# Tuning a minibinder against 3-dehydroquinate dehydratase

A glutamate sits beside a patch of leucine and valine on the helical surface of 3-dehydroquinate dehydratase from a Myxococcales bacterium. A 72-residue minibinder meets this site with its third and fourth helices. All structures and outcomes here come from comparing computed complexes, and none has been measured.

Target sequence: MKIAVLNGPNLNLLGQREPELYGTTTLVDIEQQMQTLAEALRVELTFGQYNGEGELVTALQAADRVDGVILNAAAYTHTSIALRDAVLAIRPPVWGVHLTDPSTREDFRRIDYLADVVFNQTVGRGPEGYLVALQSLIQTLRTEG

Starting binder: QNEEELKELAKEIIKERRLLTEEEFQAIKDSGDFAIFVRVFAEVLFDAKDEDERFEFAKLYRKAVAKYKKRQ

Modelled complex:
């Protein structure tokens, strides 16, 4: 089983900026914790972080070859029809992750172009959201029968 | 078996909302059973009664893994 973990713009800065909002956990920390869980469950993970919308679109298209996708599209959640169309174009289930609850932030973050096209999502739970998403997606893929 | 003992330990951790003790952690590390413990932890995570419990268990998991990695 192979799962692609795709992270959108600015997530490479996680743990460094706005620690009151996002905490001190880095993206590398999250990846290591996800990798430890996946190894125990005999799942192969690939990781990518992209600041460019086109780079993230291309990465999502390339994930058509894997069994599942975990996507934190960051700001592109609220702006990108291109990502929406990419999610619709690929066959694997896409599990969305949001570190914070957009409804508690700026009004322009209430628009979500991906919510109705992703398979499921975890919202506003910080770094734990990646681990819950990963375990839940693995469970879903293994119980498809 | 060892897996059954680890399953009971994981259930206790959830019920008490606690971390592994130093003795529990060292025993798992010394035996090479950390991968088994992680797998059992994932099973208990899925069996959580609601979403809040699932996320609490994920927090305990992250702390255990972070501690294990630091002590490597």
């Amino acid at each position: 089983m192979k799962i692609a973990v795709l992270n959108g713009p600015n997530l490479n800065l996680l743990g460094q900026r706005e620690p009151e909002l996002y905490g001190t956990t880095t993206l590398v920390d999250i990846e290591q914790q996800m990798q430890t869980l996946a190894e125990a469950l005999r799942v192969e993970l690939t990781f990518g972080q992209y600041n460019g919308e086109g780079e993230l679109v291309t990465a999502l298209q390339a994930a058509d070859r894997v069994d599942g996708v975990i996507l934190n599209a960051a700001a592109y959640t609220h702006t990108s029809i291109a990502l929406r169309d990419a999610v619709l174009a690929i066959r694997p289930p896409v599990w969305g992750v949001h570190l914070t609850d957009p409804s508690t932030r700026e009004d322009f973050r209430r628009i979500d172009y991906l919510a109705d096209v992703v398979f499921n999502q975890t919202v506003g739970r910080g770094p734990e959201g990646y681990l819950v998403a990963l375990q839940s997606l693995i469970q879903t893929l293994r119980t498809e029968g | 078996q060892n897996e059954e003992e680890l399953k009971e330990l994981a259930k206790e951790i959830i019920k008490e909302r606690r971390l592994l003790t130093e003795e529990e952690f060292q025993a798992i590390k010394d035996s090479g059973d950390f991968a088994i413990f992680v797998r059992v932890f994932a099973e208990v995570l899925f069996d959580a009664k609601d979403e809040d419990e699932r996320f609490e268990f994920a927090k305990l998991y992250r702390k255990a893994v972070a501690k294990y990695k630091k002590r490597q």

Each trial builds on, and is compared with, the best design so far. Residues belong to the binder unless assigned to the target.

## Trial 1: R54K

R54, on helix 4, rests against target V132. Is R54K a predicted gain, loss or wash?

A gain, and it is carried forward. K54 still touches target V132, while F55 loses contact with target G129. Lysine keeps the charge with a smaller tip, but the contacts do not explain the improvement.

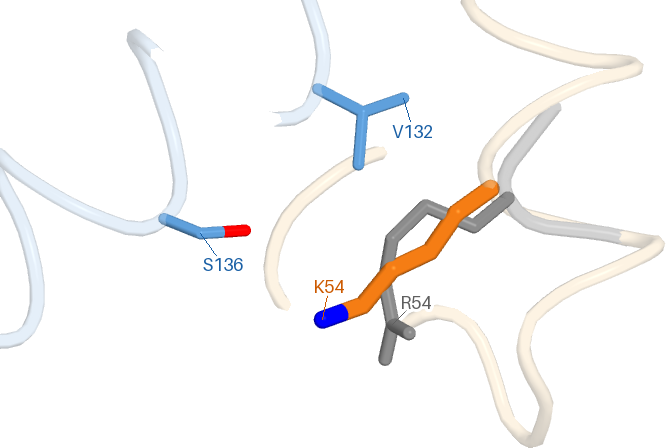
R54K beside target V132 and S136, with the old side chain gray, the new one orange and target residues blue. Each close-up shows one of several predicted models, with close polar atoms joined by dashes; the description keeps to bonds found in a majority of the models.

## Trial 2: K59R

K59, on helix 4, lies against the target's glutamate, E128. Does K59R make the modelled association less stable?

Yes, far less stable, so K59 stays. The variant has no reliable placement on the target. Since the charge is conserved, the cause is unclear.

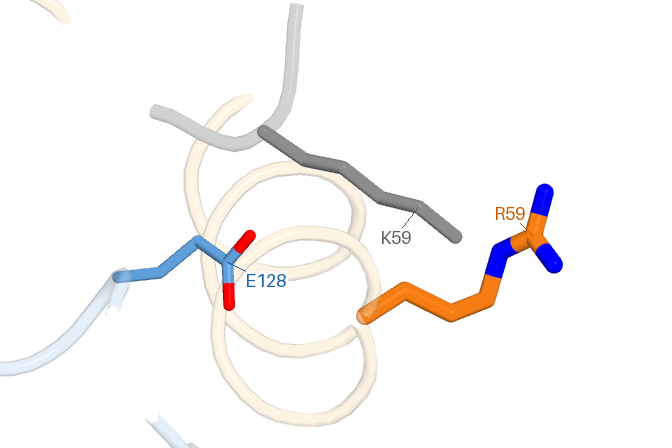
K59R beside target E128.

## Trial 3: R39E + F55W + Y61L

R39, on helix 3, grazes target A40. On helix 4, F55 covers target T122, R125, E128 and V132, while Y61 touches target L131 and hydrogen-bonds to the backbone of target Q33 and L37. Are these replacements expected to enhance or reduce affinity?

They are expected to reduce it sharply and are dropped. No dependable complex emerges. Tryptophan may crowd its site, or leucine may cover less than a ring does.

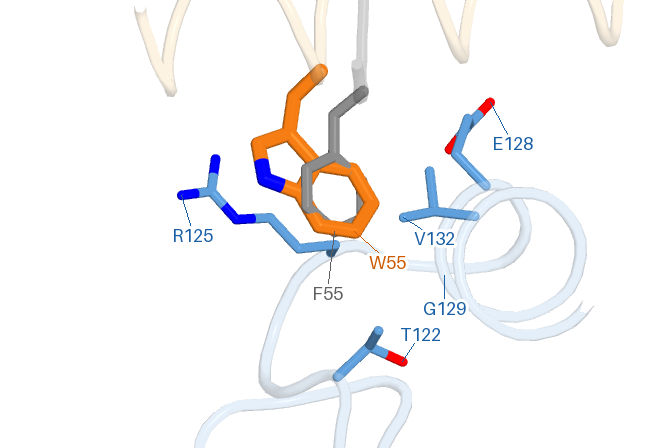
F55W among target T122, R125, E128 and V132.

## Trial 4: A58R + K59F + A66L + K69E

Along helix 4, A58 and K59 meet target E128, A66 brushes target Q33, and K69 touches target Q32. Is this version predicted to bind better than the best design so far?

No, it is predicted to be far poorer and is set aside, its placement uncertain. Arginine may not fit where alanine sits, though any of the replacements could be responsible.

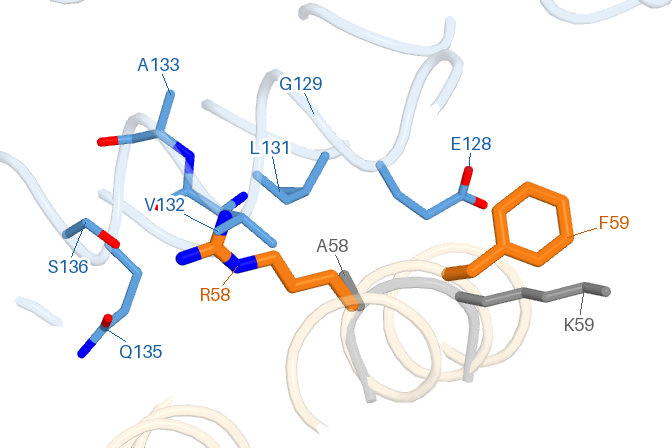
A58R + K59F near target E128, L131 and V132.

## Trial 5: L45F + A58E + R62K

L45, on helix 3, touches target Q135, and A58 touches target E128. R62 forms a salt bridge with that glutamate, hydrogen-bonds to target T25 and Q33, and lies along target P127 and L131. Is this set good or bad for predicted binding?

Very bad, and it is discarded. The binder finds no convincing position, perhaps because E58 brings a like charge up to target E128.

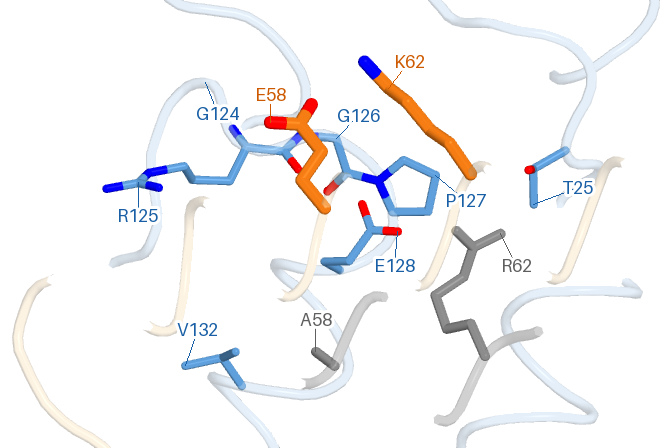
R62K + A58E near target T25, P127 and E128.

## Trial 6: F55E + A58Y + V65I + A66G

F55 and A58 flank target E128. Farther along helix 4, V65 meets target Q33 and T36, and A66 skims target Q33. Would these replacements be a gain or a loss for modelled binding?

A large loss, so none is kept. With no trustworthy complex to inspect, repulsion from E55 and crowding by Y58 are only plausible guesses.

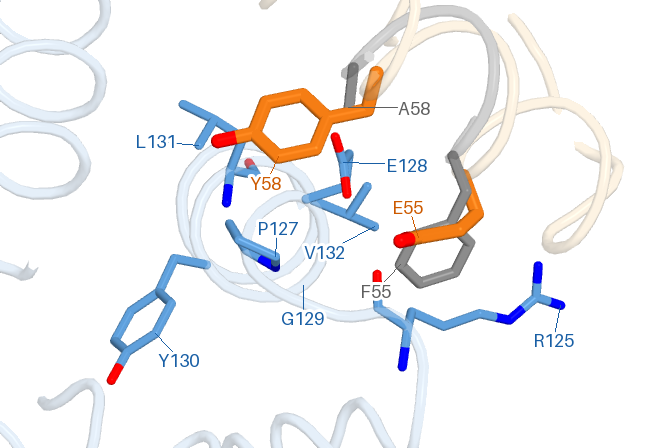
A58Y + F55E near target R125, E128, L131 and V132.

## Trial 7: R39L + A42M + D52E

On helix 3, R39 brushes target A40 and A42 sits against target L41. D52, on helix 4, forms a salt bridge with target R125. Is the prediction a gain, a loss or a wash?

A heavy loss, with no settled binding position, and the set is dropped. Methionine may be too long for position 42, but this trial does not isolate it.

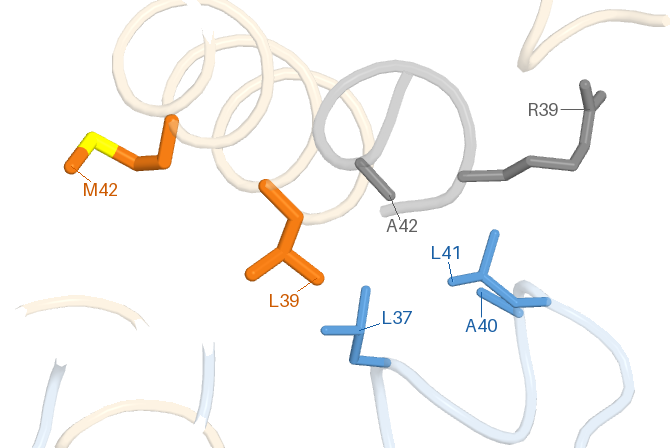
A42M + R39L beside target L37, A40 and L41.

## Trial 8: R39I + A58R + Y61I + K69L

R39 lightly touches target A40, A58 meets target E128, Y61 spans target Q33, L37 and L131, and K69 reaches target Q32. Do these replacements destabilize the computed association?

Yes, severely, and they are left behind. The docking is uncertain. Added bulk at 58 and loss of the ring at 61 are both suspects.

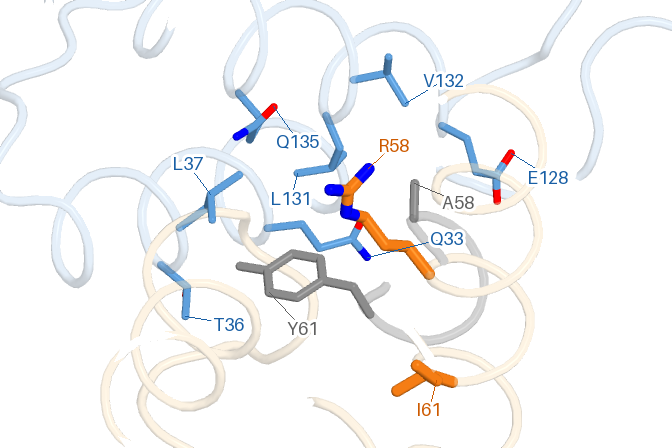
Y61I + A58R near target Q33, L37, E128 and L131.

## Trial 9: F55E + A58R + K59R + A66V

F55, A58 and K59 surround target E128, and A66 grazes target Q33. Is affinity expected to rise or fall?

It is expected to fall steeply, and the best design so far stands. No clear binding arrangement appears. Arginines might seem suited to a glutamate, but attraction probably cannot make up for a poor fit.

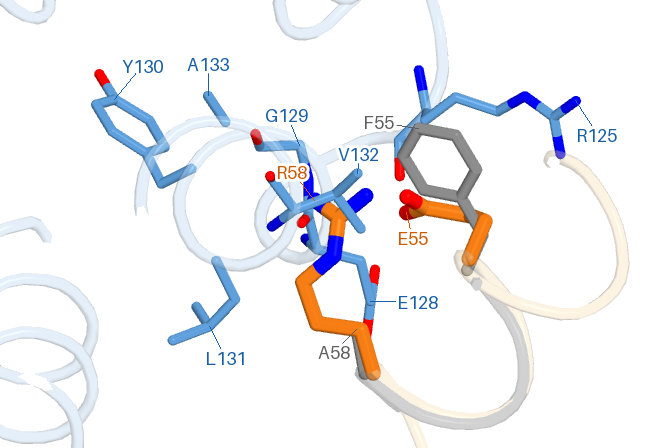
F55E + A58R near target R125, E128 and V132.

## Trial 10: F55V

The F55 ring spreads over target T122, R125, E128 and V132. Is the F55V version predicted to be the better binder?

No, its predicted binding is far poorer, so F55 stays. The variant cannot be placed reliably, suggesting that in this background the short valine does not supply what the ring does.

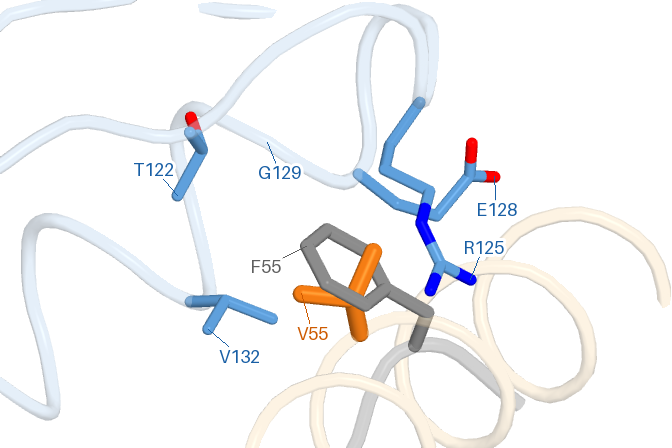
F55V among target T122, R125, E128 and V132.

## Trial 11: D52E + F55V + R62M

D52 pairs with target R125, which F55 also touches. R62 pairs with target E128 and hydrogen-bonds to target T25 and Q33. Is the combination good or bad for computed binding?

Good, and all three replacements are carried forward. E52 keeps the salt bridge to target R125, E51 adds another, and V55 leans on the same arginine. M62 gives up arginine's polar side-chain contacts but still lies along target Q33, P127, E128 and L131, with its backbone hydrogen-bonded to target Q33. Y61 loses its bond to that glutamine.

F55V loses on its own, so its partners apparently compensate, perhaps through added charge pairing or methionine's nonpolar fit.

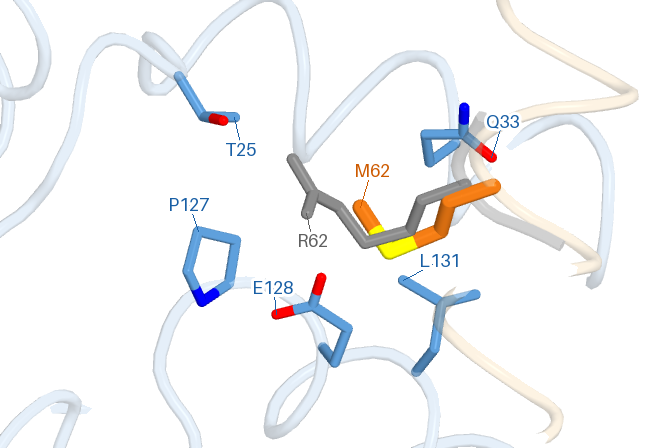
R62M among target T25, Q33, P127, E128 and L131.

## Trial 12: A42K + L45I + E52S + M62G

A42 meets target L41, L45 skims target L37 and Q135, E52 pairs with target R125, and M62 covers target Q33, P127, E128 and L131. Would predicted binding gain or lose?

It loses greatly, and the set is rejected. No credible complex forms. Serine cannot make a salt bridge, and glycine removes packing and tends to loosen helices, so both may contribute.

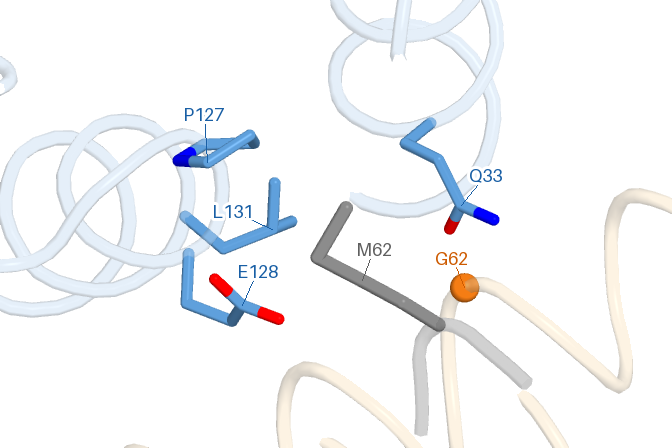
M62G near target Q33, P127, E128 and L131.

## Trial 13: L45F + K49T + K59R + Y61F

L45 skims target L37 and Q135, and the loop residue K49 has no consistent target partner. K59 touches target E128. Y61 meets target L37 and L131, hydrogen-bonding to the former's backbone. Is this a modelled gain, loss or wash?

A gain, and all four are carried forward. F45 settles against target L37, L131 and Q135, while F61 loses the hydrogen bond but covers target T36, L37 and L131. The backbones of F45, F46 and A48 hydrogen-bond to target Q135, and F46 trades packing against that residue for target R142. R59 stays on target E128, and T49 grazes target Q139.

Two rings sharing the target's leucines plausibly bury more nonpolar surface, though no replacement can be credited separately. K59R, harmful alone earlier, is tolerated here.

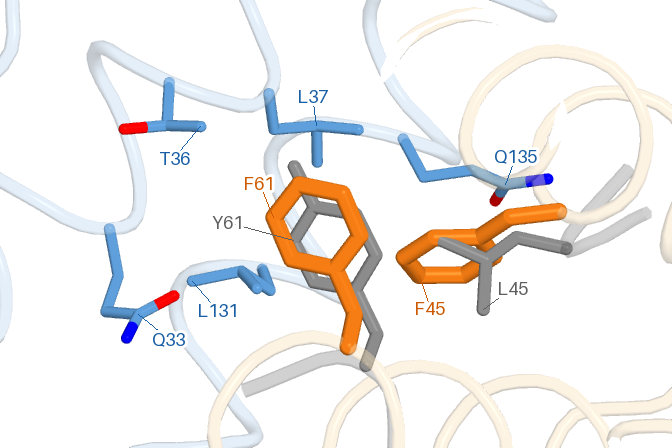
Y61F + L45F near target T36, L37, L131 and Q135.

## Trial 14: A48L

A48, in the loop between helices 3 and 4, hydrogen-bonds through its backbone to target Q135 and Q139. Does A48L make the predicted association less stable?

Yes, it does, so A48 stays. L48 keeps both bonds, leaving the loss unexplained by contacts. The larger side chain finds no new partner.

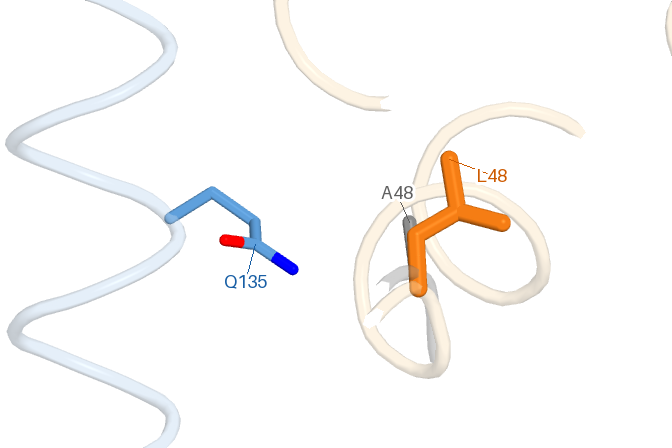
A48L beside target Q135.

## Trial 15: F46Y + A48L + K69R

F46, on helix 3, nestles among target L41, I138, Q139 and R142. Its backbone and that of A48 bond to target Q135 and Q139, while K69 hydrogen-bonds to target T36. Is this set expected to enhance or reduce affinity?

It is expected to reduce it and is not kept. Y46 and L48 preserve their contacts, but R69 loses its bond and only brushes target Q32, and E51 no longer packs against target R125. The lost bond may matter, although A48L is unfavorable even alone.

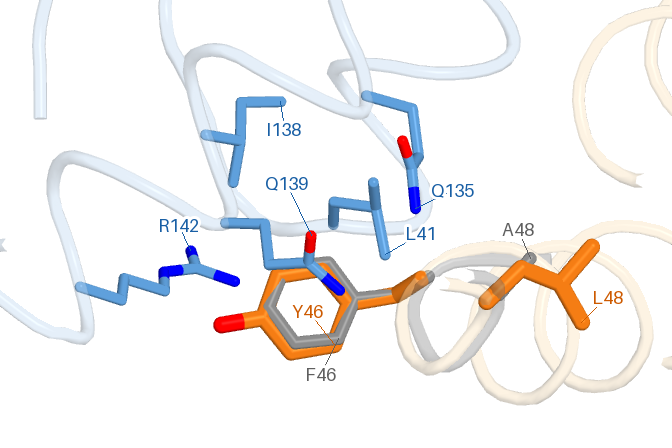
F46Y + A48L near target L41, Q135, I138, Q139 and R142.

## Trial 16: A42M

A42 rests against target L41, one helical turn from F45. Is the A42M version predicted to bind better than the best design so far?

No, it is predicted to bind far worse, so A42 stays. M42 reaches target L37 and Q135, while F45 loses its contacts with target L37 and L131 and its backbone bond to target Q135. Methionine appears to compete for the ring's space.

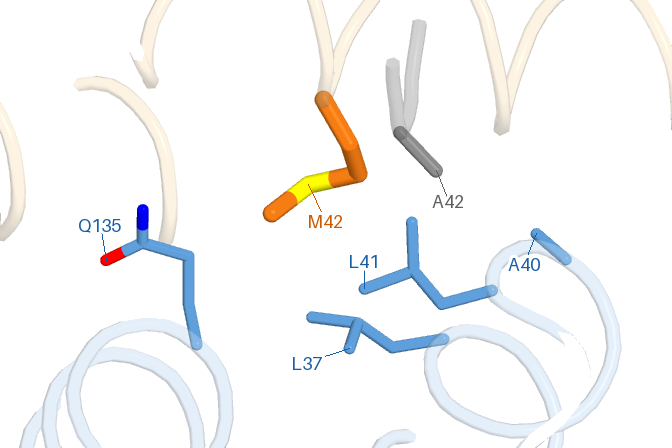
A42M near target L37, A40, L41 and Q135.

## What this target wants

The overall best design comes from trial 13 and is predicted to bind far better than the start. It carries L45F + K49T + D52E + R54K + F55V + K59R + Y61F + R62M.

Final binder: QNEEELKELAKEIIKERRLLTEEEFQAIKDSGDFAIFVRVFAEVFFDATDEEEKVEFARLFMKAVAKYKKRQ

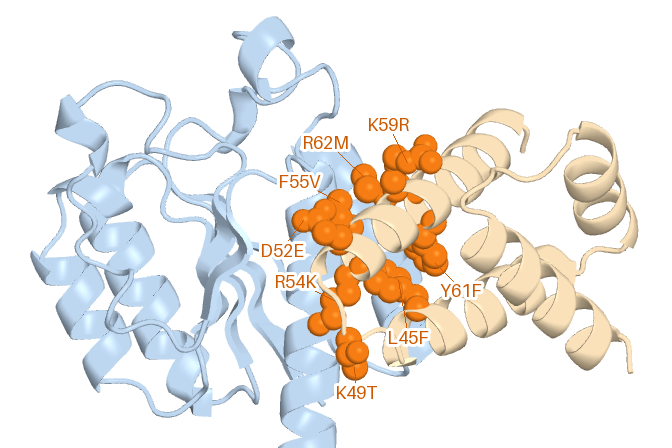
The final complex, with the target pale blue, the binder pale orange and side chains that differ from the start as orange spheres.

The predictions favor a nonpolar center, with phenylalanines at 45 and 61 over target L37 and L131, another at 46 against target L41 and I138, and methionine at 62 along target P127. Polar contacts surround it. Acidic side chains at 51 and 52 pair with target R125, K54 hydrogen-bonds to target Q135 and S136, and K69 bonds to target T36. The backbone at 45, 46 and 48 engages target Q135.

They disfavor methionine at 42 and leucine at 48, where alanine does better. Alanine also looks safest at 58, although larger residues appear there only in combinations. F55V and K59R are best not introduced alone, since each loses by itself yet belongs to a favored set.